# A nanobody against a phage tail protein

Let's begin with the surface our nanobody covers on a phage tail protein from Desulfobulbales. Near the target's N-terminus, two strands are joined by a short turn, and beside them lies one face of a helix.

Here is the target: MNPRFVLGANSLQFTRGIRYPVSRPVEKIQVIDRTGGGSLQVEDLGTTIKTFPIVFRGLPLADYQALKTWHNTICNGAANPFTYYDEEGNAHTVRLLTTKIDFPETSYHRFAGELLLEVVG

And here is the starting nanobody: DVQLVESGGGLVQPGGSLRLSCAASGRTLSDYNVGWFRQAPGKAREFVVAINKYDDTHDAVSLEGRFTISRDNAKNTVYLQINSLRPEDTAVYYCASVKNWLYINAEDESQYDYWGQGTLVTVSS

Here is the predicted structure of the unmutated complex.
Amino acid sequence: MNPRFVLGANSLQFTRGIRYPVSRPVEKIQVIDRTGGGSLQVEDLGTTIKTFPIVFRGLPLADYQALKTWHNTICNGAANPFTYYDEEGNAHTVRLLTTKIDFPETSYHRFAGELLLEVVG
Amino acid sequence: DVQLVESGGGLVQPGGSLRLSCAASGRTLSDYNVGWFRQAPGKAREFVVAINKYDDTHDAVSLEGRFTISRDNAKNTVYLQINSLRPEDTAVYYCASVKNWLYINAEDESQYDYWGQGTLVTVSS
Repeated sequence: MNPRFVLGANSLQFTRGIRYPVSRPVEKIQVIDRTGGGSLQVEDLGTTIKTFPIVFRGLPLADYQALKTWHNTICNGAANPFTYYDEEGNAHTVRLLTTKIDFPETSYHRFAGELLLEVVG
Repeated sequence: DVQLVESGGGLVQPGGSLRLSCAASGRTLSDYNVGWFRQAPGKAREFVVAINKYDDTHDAVSLEGRFTISRDNAKNTVYLQINSLRPEDTAVYYCASVKNWLYINAEDESQYDYWGQGTLVTVSS
């Protein structure tokens, strides 16, 4: 399924899918030190980070303009979380962490670029 | 391309319930975003509730959840359930639709391409 964003009355359904390879990084935030005796010391900050890196390689102009409107007006950059429906149709509450939407036009009215979404814990 | 006909309006008492229907012909509504709007006498038309083709719903916050939308694709019909009716709910109720796979703001009436003629709901005072 192509990506879909929803926030309240607003929805955006992309007409292009995510480009392979696809990843779903998971990260633990921890401070890891060694003592003078070599023992491992771990400070777990209690947070698991899950993200969705989204790659587009031929995003049509209309999709790209809608994405910029979403960024600037609906989610206001990273300020307003929204629902992301992934390629399998699963819903996730996310923030858009990509602070600048400036995708190169790789052919006439076709844009390539990346977004980073982070799951809201 | 699609023609919409609302039905189910009439006179009701305060506190009652009413179900409005929006039947489509010409094309199936399964791929459409459908909204309900209403217009009281002398007032601007206002958004009530909408359902998209994925069955996500969005209602107007001011209506306090009294209005529920549902869809029956087998009957090509969308319903508006109105509960706890009040005299201020007296209005002509319109269904509207748009086939949009990109961006939509469900509350923006200018984004809807196809409109029914409306059905009158009168809540006695």

All the structures and binding outcomes we discuss are computed, not measured. Numbering runs sequentially along each chain, without an antibody scheme.

At the start, the binder's CDR2 loop meets target Arg4 and the turn, Gly8 and Ala9. Its CDR3 loop pairs, backbone to backbone, with target Ser11 and Gln13, and reaches the helix. We compare each candidate with the best design so far, the reference.

## Y54V and D56S

With Y54V and D56S, predicted binding strength is far lower than for the starting reference. Binder Tyr54 rests against target Met1 and Arg4 and hydrogen-bonds to Gln13, while binder Asp56 forms a salt bridge with that arginine. The candidate cannot be placed reliably, perhaps because it removes both partners of the arginine.

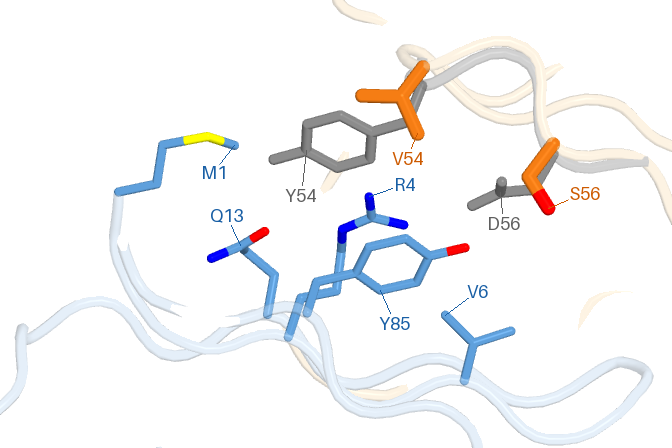
Y54V and D56S overlaid on the earlier pose near target Met1, Arg4 and Gln13, with old side chains gray, new ones orange and target residues blue. Each close-up shows one of several predicted models, with close polar atoms joined by dashes; the description keeps to bonds found in a majority of the models.

## Y54E and T57Y

If the binder takes on Y54E and T57Y, we expect enhanced engagement. Glu54 trades the tyrosine's contacts for a salt bridge to target Arg4, and binder Tyr57 grazes the turn, where threonine has no steady contact.

The pose shifts. Binder Asp56 loses its salt bridge, Tyr103 leaves target Asn10, and binder Lys53 nears the like-charged arginine. But binder Asn33 and Asn52 gain hydrogen bonds to the turn's backbone, which may compensate. This becomes our reference.

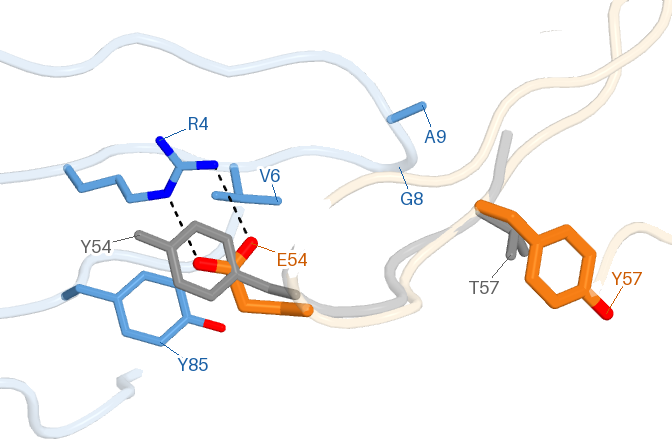
Y54E and T57Y near target Arg4, Gly8 and Ala9, with the old binder overlaid on the new pose.

## N100D and A106S

For N100D with A106S, the prediction reads strongly affinity-reducing. Binder Asn100 has no steady contact, while Ala106 sits against target Ala9 and makes a backbone hydrogen bond to Asn10. No dependable pose emerges. Added charge or polarity may be unwelcome, but we cannot separate them.

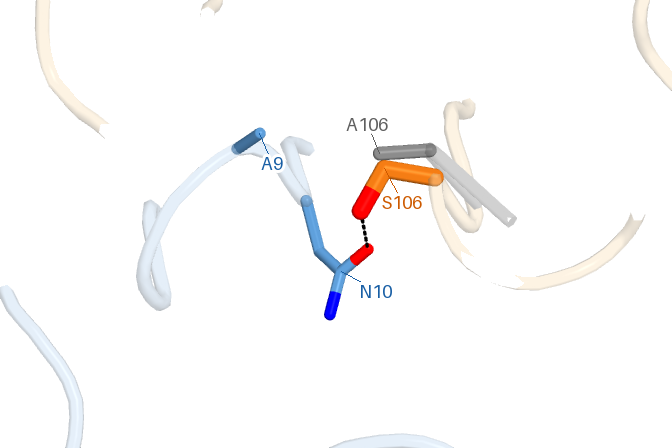
A106S beside target Ala9 and Asn10.

## I104V and N105G

The candidate carrying I104V and N105G is classed, by prediction, as sharply affinity-reducing. Binder Ile104 pairs its backbone with target Ser11, and binder Asn105 brushes target Asn10, Thr73 and Ile74. Afterwards, placement is uncertain. A smaller side chain next to a flexible glycine might loosen the paired segment.

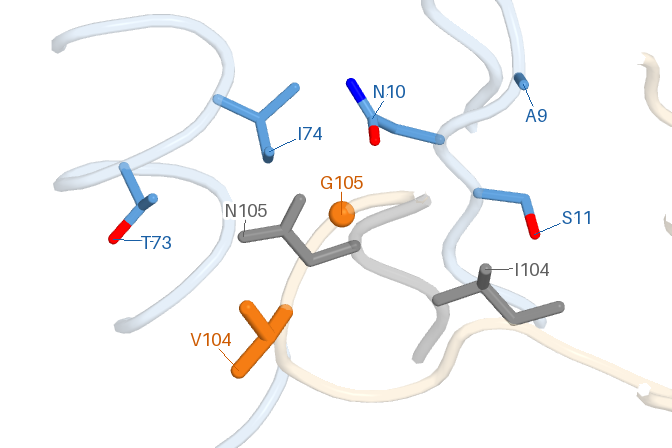
I104V and N105G overlaid on the earlier pose near target Asn10, Ser11 and Ile74.

## D56N, Y103M and E107I

With D56N, Y103M and E107I, modelled affinity falls steeply. Binder Asn56 keeps the aspartate's contact with target Gly8 and adds Val6. Binder Met103, like the tyrosine, meets target Ala66 and Ile74, but exchanges Thr69 for Trp70. Binder position 107 skims target Asn10 either way. These modest changes don't explain the loss.

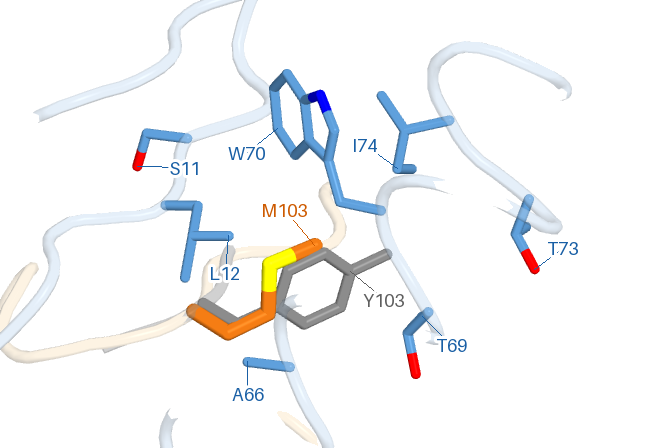
Y103M among target Ala66, Thr69, Trp70 and Ile74.

## N52L, D56N and L102V

Picture the N52L, D56N and L102V candidate, predicted to associate less readily than the reference. Binder Leu52 cannot make asparagine's side-chain hydrogen bond to target Gly8, and leaves Ala9 to graze Ser11. Binder position 56 drifts from target Gly8 toward Arg4.

Binder Val102 retains leucine's backbone bond to target Gln13 and its contact with Asp63, but loses Ala62 and Ala66. The pose shifts, and the new hydrogen bonds elsewhere apparently don't repay these losses.

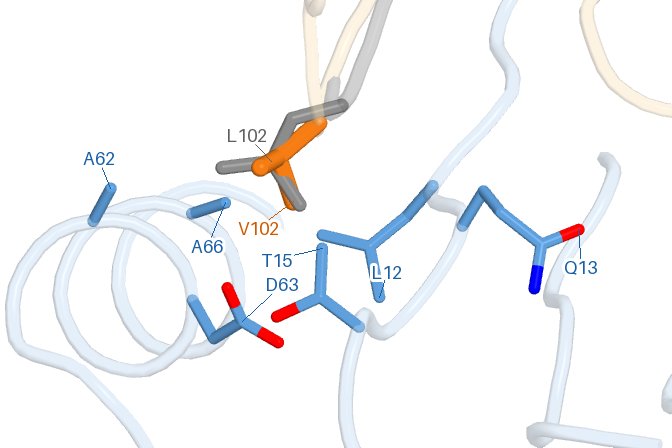
L102V beside target Gln13, Ala62, Asp63 and Ala66.

## E54V and L102E

Computed binding strength for E54V with L102E is far below the reference's, and no trustworthy pose remains. Valine cannot keep binder Glu54's salt bridge to target Arg4. Glutamate would put a charge where binder Leu102 lies against the target helix, beside acidic Asp63. Either could be costly.

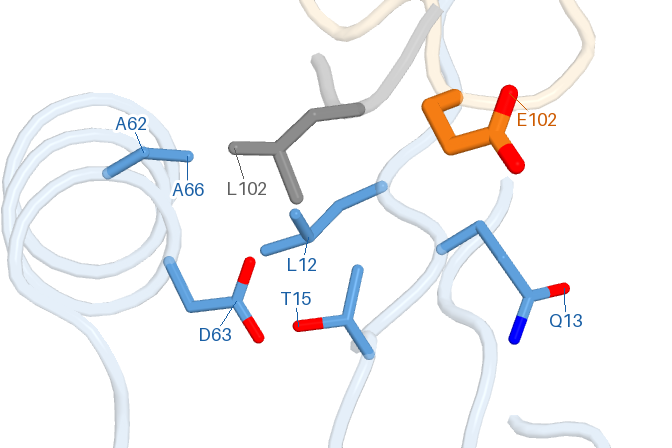
L102E near target Ala62, Asp63 and Ala66.

## Y57T and I104F

If the binder takes on Y57T and I104F, engagement is expected to be badly impaired. In the reference, binder Tyr57 only grazes the turn, and Ile104 holds target Ser11 through its backbone. The candidate's position is unresolved, and those old contacts don't tell us why.

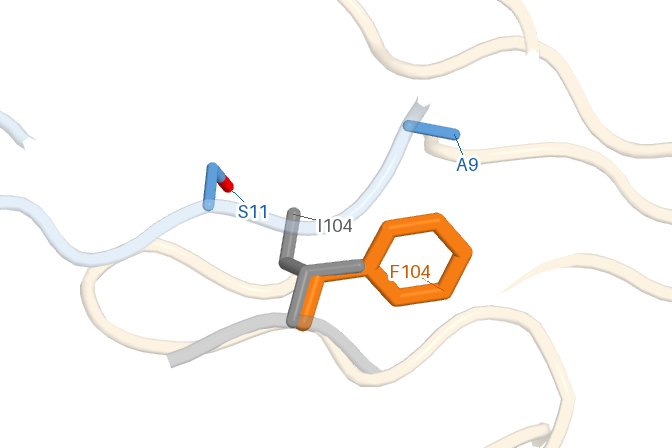
I104F beside target Ala9 and Ser11.

## N33I, N105T and A106V

We can label N33I, N105T and A106V together as strongly affinity-reducing in the prediction. Isoleucine cannot supply binder Asn33's hydrogen bond to target Ala9. Branched side chains also replace the binder's lightly touching Asn105 and its Ala106, which lies against the turn. Crowding is possible, but we have no reliable pose to check.

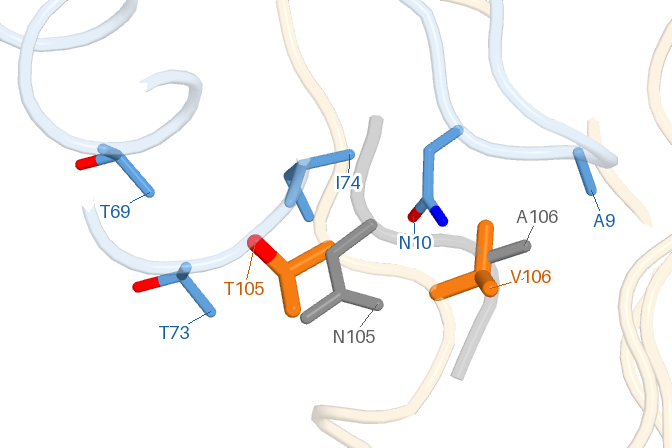
A106V and N105T near target Ala9, Asn10 and Ile74.

## D56G and Y103L

For the D56G and Y103L candidate, the computed classification is affinity-enhancing. Binder Gly56 only brushes the turn, where aspartate rests on target Gly8. Binder Leu103 keeps target Ala66 and Thr69 and exchanges Ile74 for Leu12. Leucine may fit better between strand and helix, though glycine's flexibility could also contribute. We carry both replacements forward.

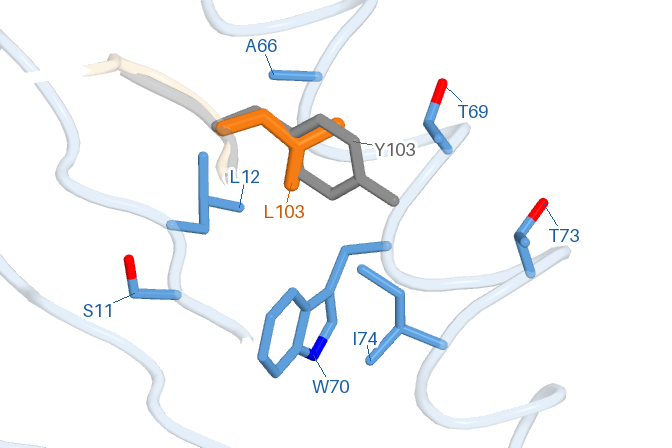
Y103L among target Leu12, Ala66, Thr69 and Ile74.

## E54D and G56S

With E54D and G56S, predicted affinity drops sharply. Binder Asp54 keeps the salt bridge to target Arg4 and adds a hydrogen bond to Tyr85, while binder position 56 leaves the turn to graze target Val6 and Tyr85. Notice that binder Asn33 and Asn52 lose their hydrogen bonds to the turn. Perhaps the shorter acid reaches the arginine only by pulling its loop away.

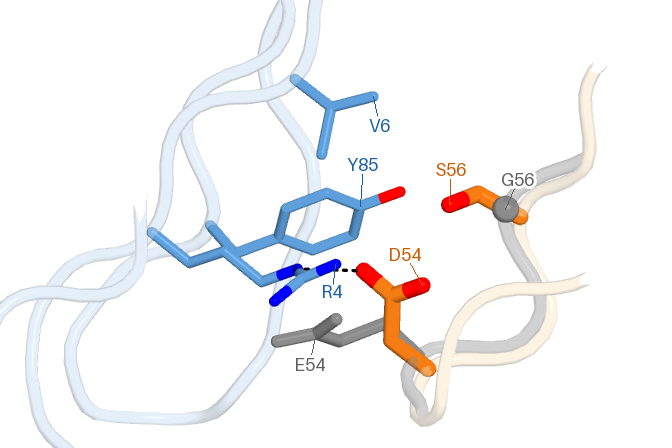
E54D and G56S near target Arg4, Val6 and Tyr85, with the old binder overlaid on the new pose.

## W101G and I104Y

Now picture W101G with I104Y, modelled as associating more readily than the reference. Binder Trp101 has no steady contact, and glycine there just reaches target Gln13. Binder Tyr104 keeps the backbone bond to target Ser11 and adds packing against Ala9. That alanine also gains a hydrogen bond from binder Asn52, while losing its bond to Asn33 and its packing with Ala106. The new packing may help, as may shedding tryptophan's bulk. Both replacements stay.

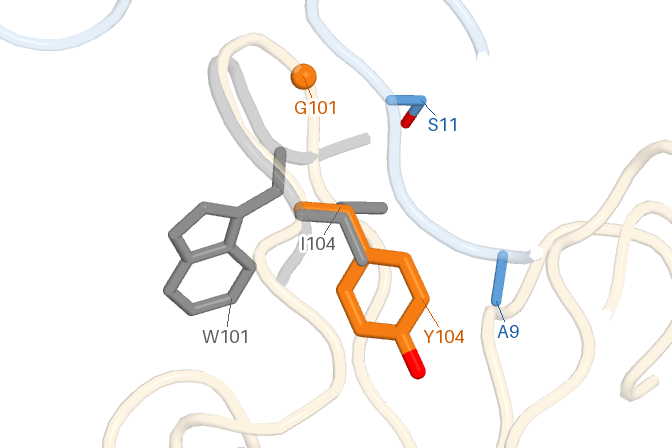
I104Y and W101G, with target Ala9 and Ser11.

## K53V, E54Y and Y57S

Predicted binding strength with K53V, E54Y and Y57S is higher than for the reference. Binder position 53 has no steady contact before or after. Tyr54 gives up glutamate's salt bridge to lie against target Arg4 and Ser11. Binder Ser57 turns a glancing touch into a backbone-to-backbone hydrogen bond with target Gly8. A small residue plausibly lets the backbones approach, and losing lysine may ease repulsion from the arginine. This is our new reference.

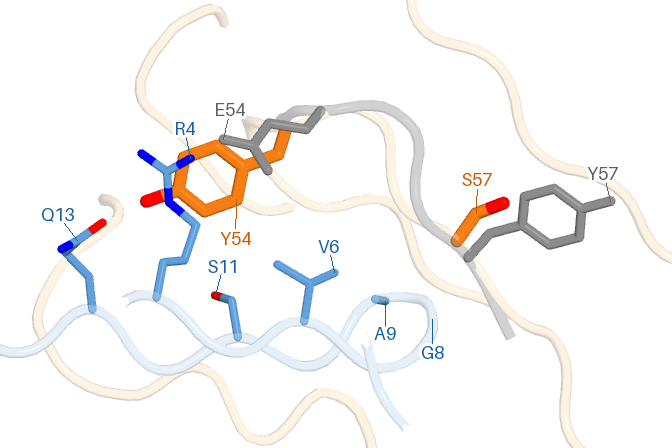
E54Y and Y57S near target Arg4, Gly8 and Ser11.

## N52R and L102I

Give the binder N52R and L102I, and we expect impaired engagement. Binder Arg52 keeps asparagine's hydrogen bond to target Gly8 but loses Ala9, and binder Ser57 and His58 lose their bonds to the turn. Binder Ile102 still pairs with target Gln13 and touches Ala62, but trades Leu12, Asp63 and Ala66 for Thr15. Both sites seem sensitive to shape.

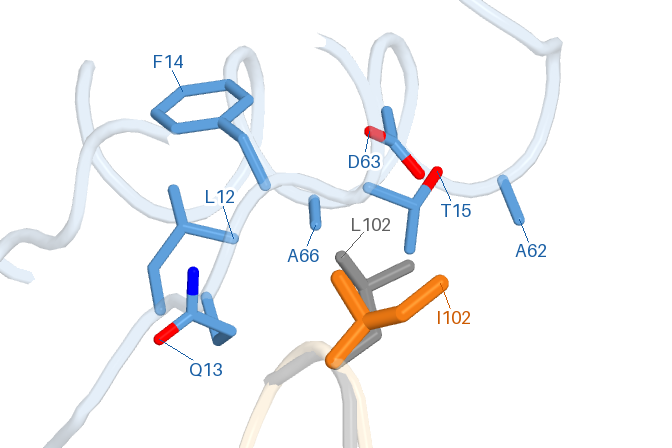
L102I among target Leu12, Thr15, Ala62 and Ala66.

## L103V and N105H

The prediction marks L103V with N105H as affinity-reducing. Binder Val103 keeps target Ala66 but loses Leu12 and Thr69, while binder position 105 meets target Ile74 either way. Valine is probably too short to span strand and helix, although histidine may share the blame.

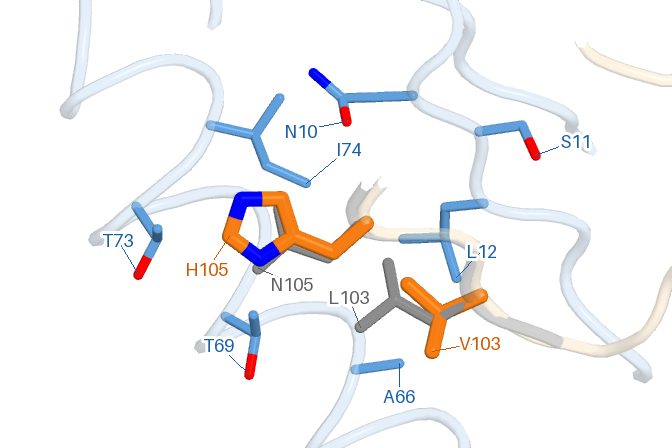
L103V and N105H near target Leu12, Ala66, Thr69 and Ile74.

## S57Y, N100D and L102W

The S57Y, N100D and L102W candidate is computed to be strongly affinity-reducing. In the reference, binder Ser57 bonds to target Gly8, binder Asn100 brushes target Ser11, and binder Leu102 nestles between strand and helix. The candidate finds no convincing placement. Tryptophan may be too bulky, but no replacement is tested alone.

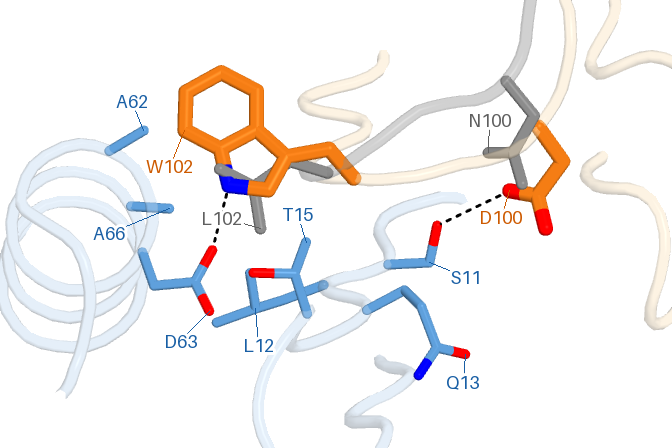
L102W and N100D near target Ser11, Leu12, Asp63 and Ala66.

## What this target wants

The best design is the reference reached with K53V, E54Y and Y57S, and it is predicted to bind far better than the start. Its net replacements are K53V, D56G, T57S, W101G, Y103L and I104Y, with position 54 back at tyrosine.

Here is its sequence: DVQLVESGGGLVQPGGSLRLSCAASGRTLSDYNVGWFRQAPGKAREFVVAINVYDGSHDAVSLEGRFTISRDNAKNTVYLQINSLRPEDTAVYYCASVKNGLLYNAEDESQYDYWGQGTLVTVSS

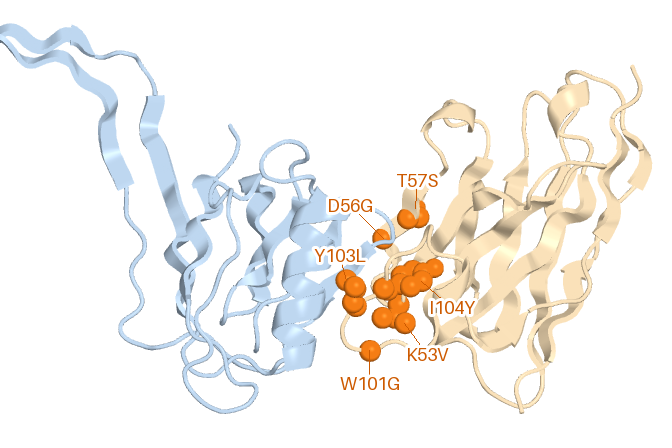
The whole final complex, with the target pale blue, the binder pale orange and side chains that differ from the start as orange spheres.

Because replacements always come in groups, our lessons are inferences. The predictions favor a binder that grips the target's backbone. Binder Asn52, a small Ser57 and His58 hydrogen-bond to the turn, while positions 102 and 104 pair with target Gln13 and Ser11. They also favor leucines at binder positions 102 and 103, bridging target Leu12 and the helix. Facing target Arg4, binder position 54 can use tyrosine or glutamate. At 104, isoleucine or tyrosine serves, although candidates with valine or phenylalanine fare poorly.

The predictions lean against replacing binder Asn52 or Leu102, against valine or methionine at 103, and against valine or aspartate at 54. Aspartate at 100 and larger residues at 106 appear only in losing candidates. Above all, they favor keeping the hold on the turn together with the packing on the helix.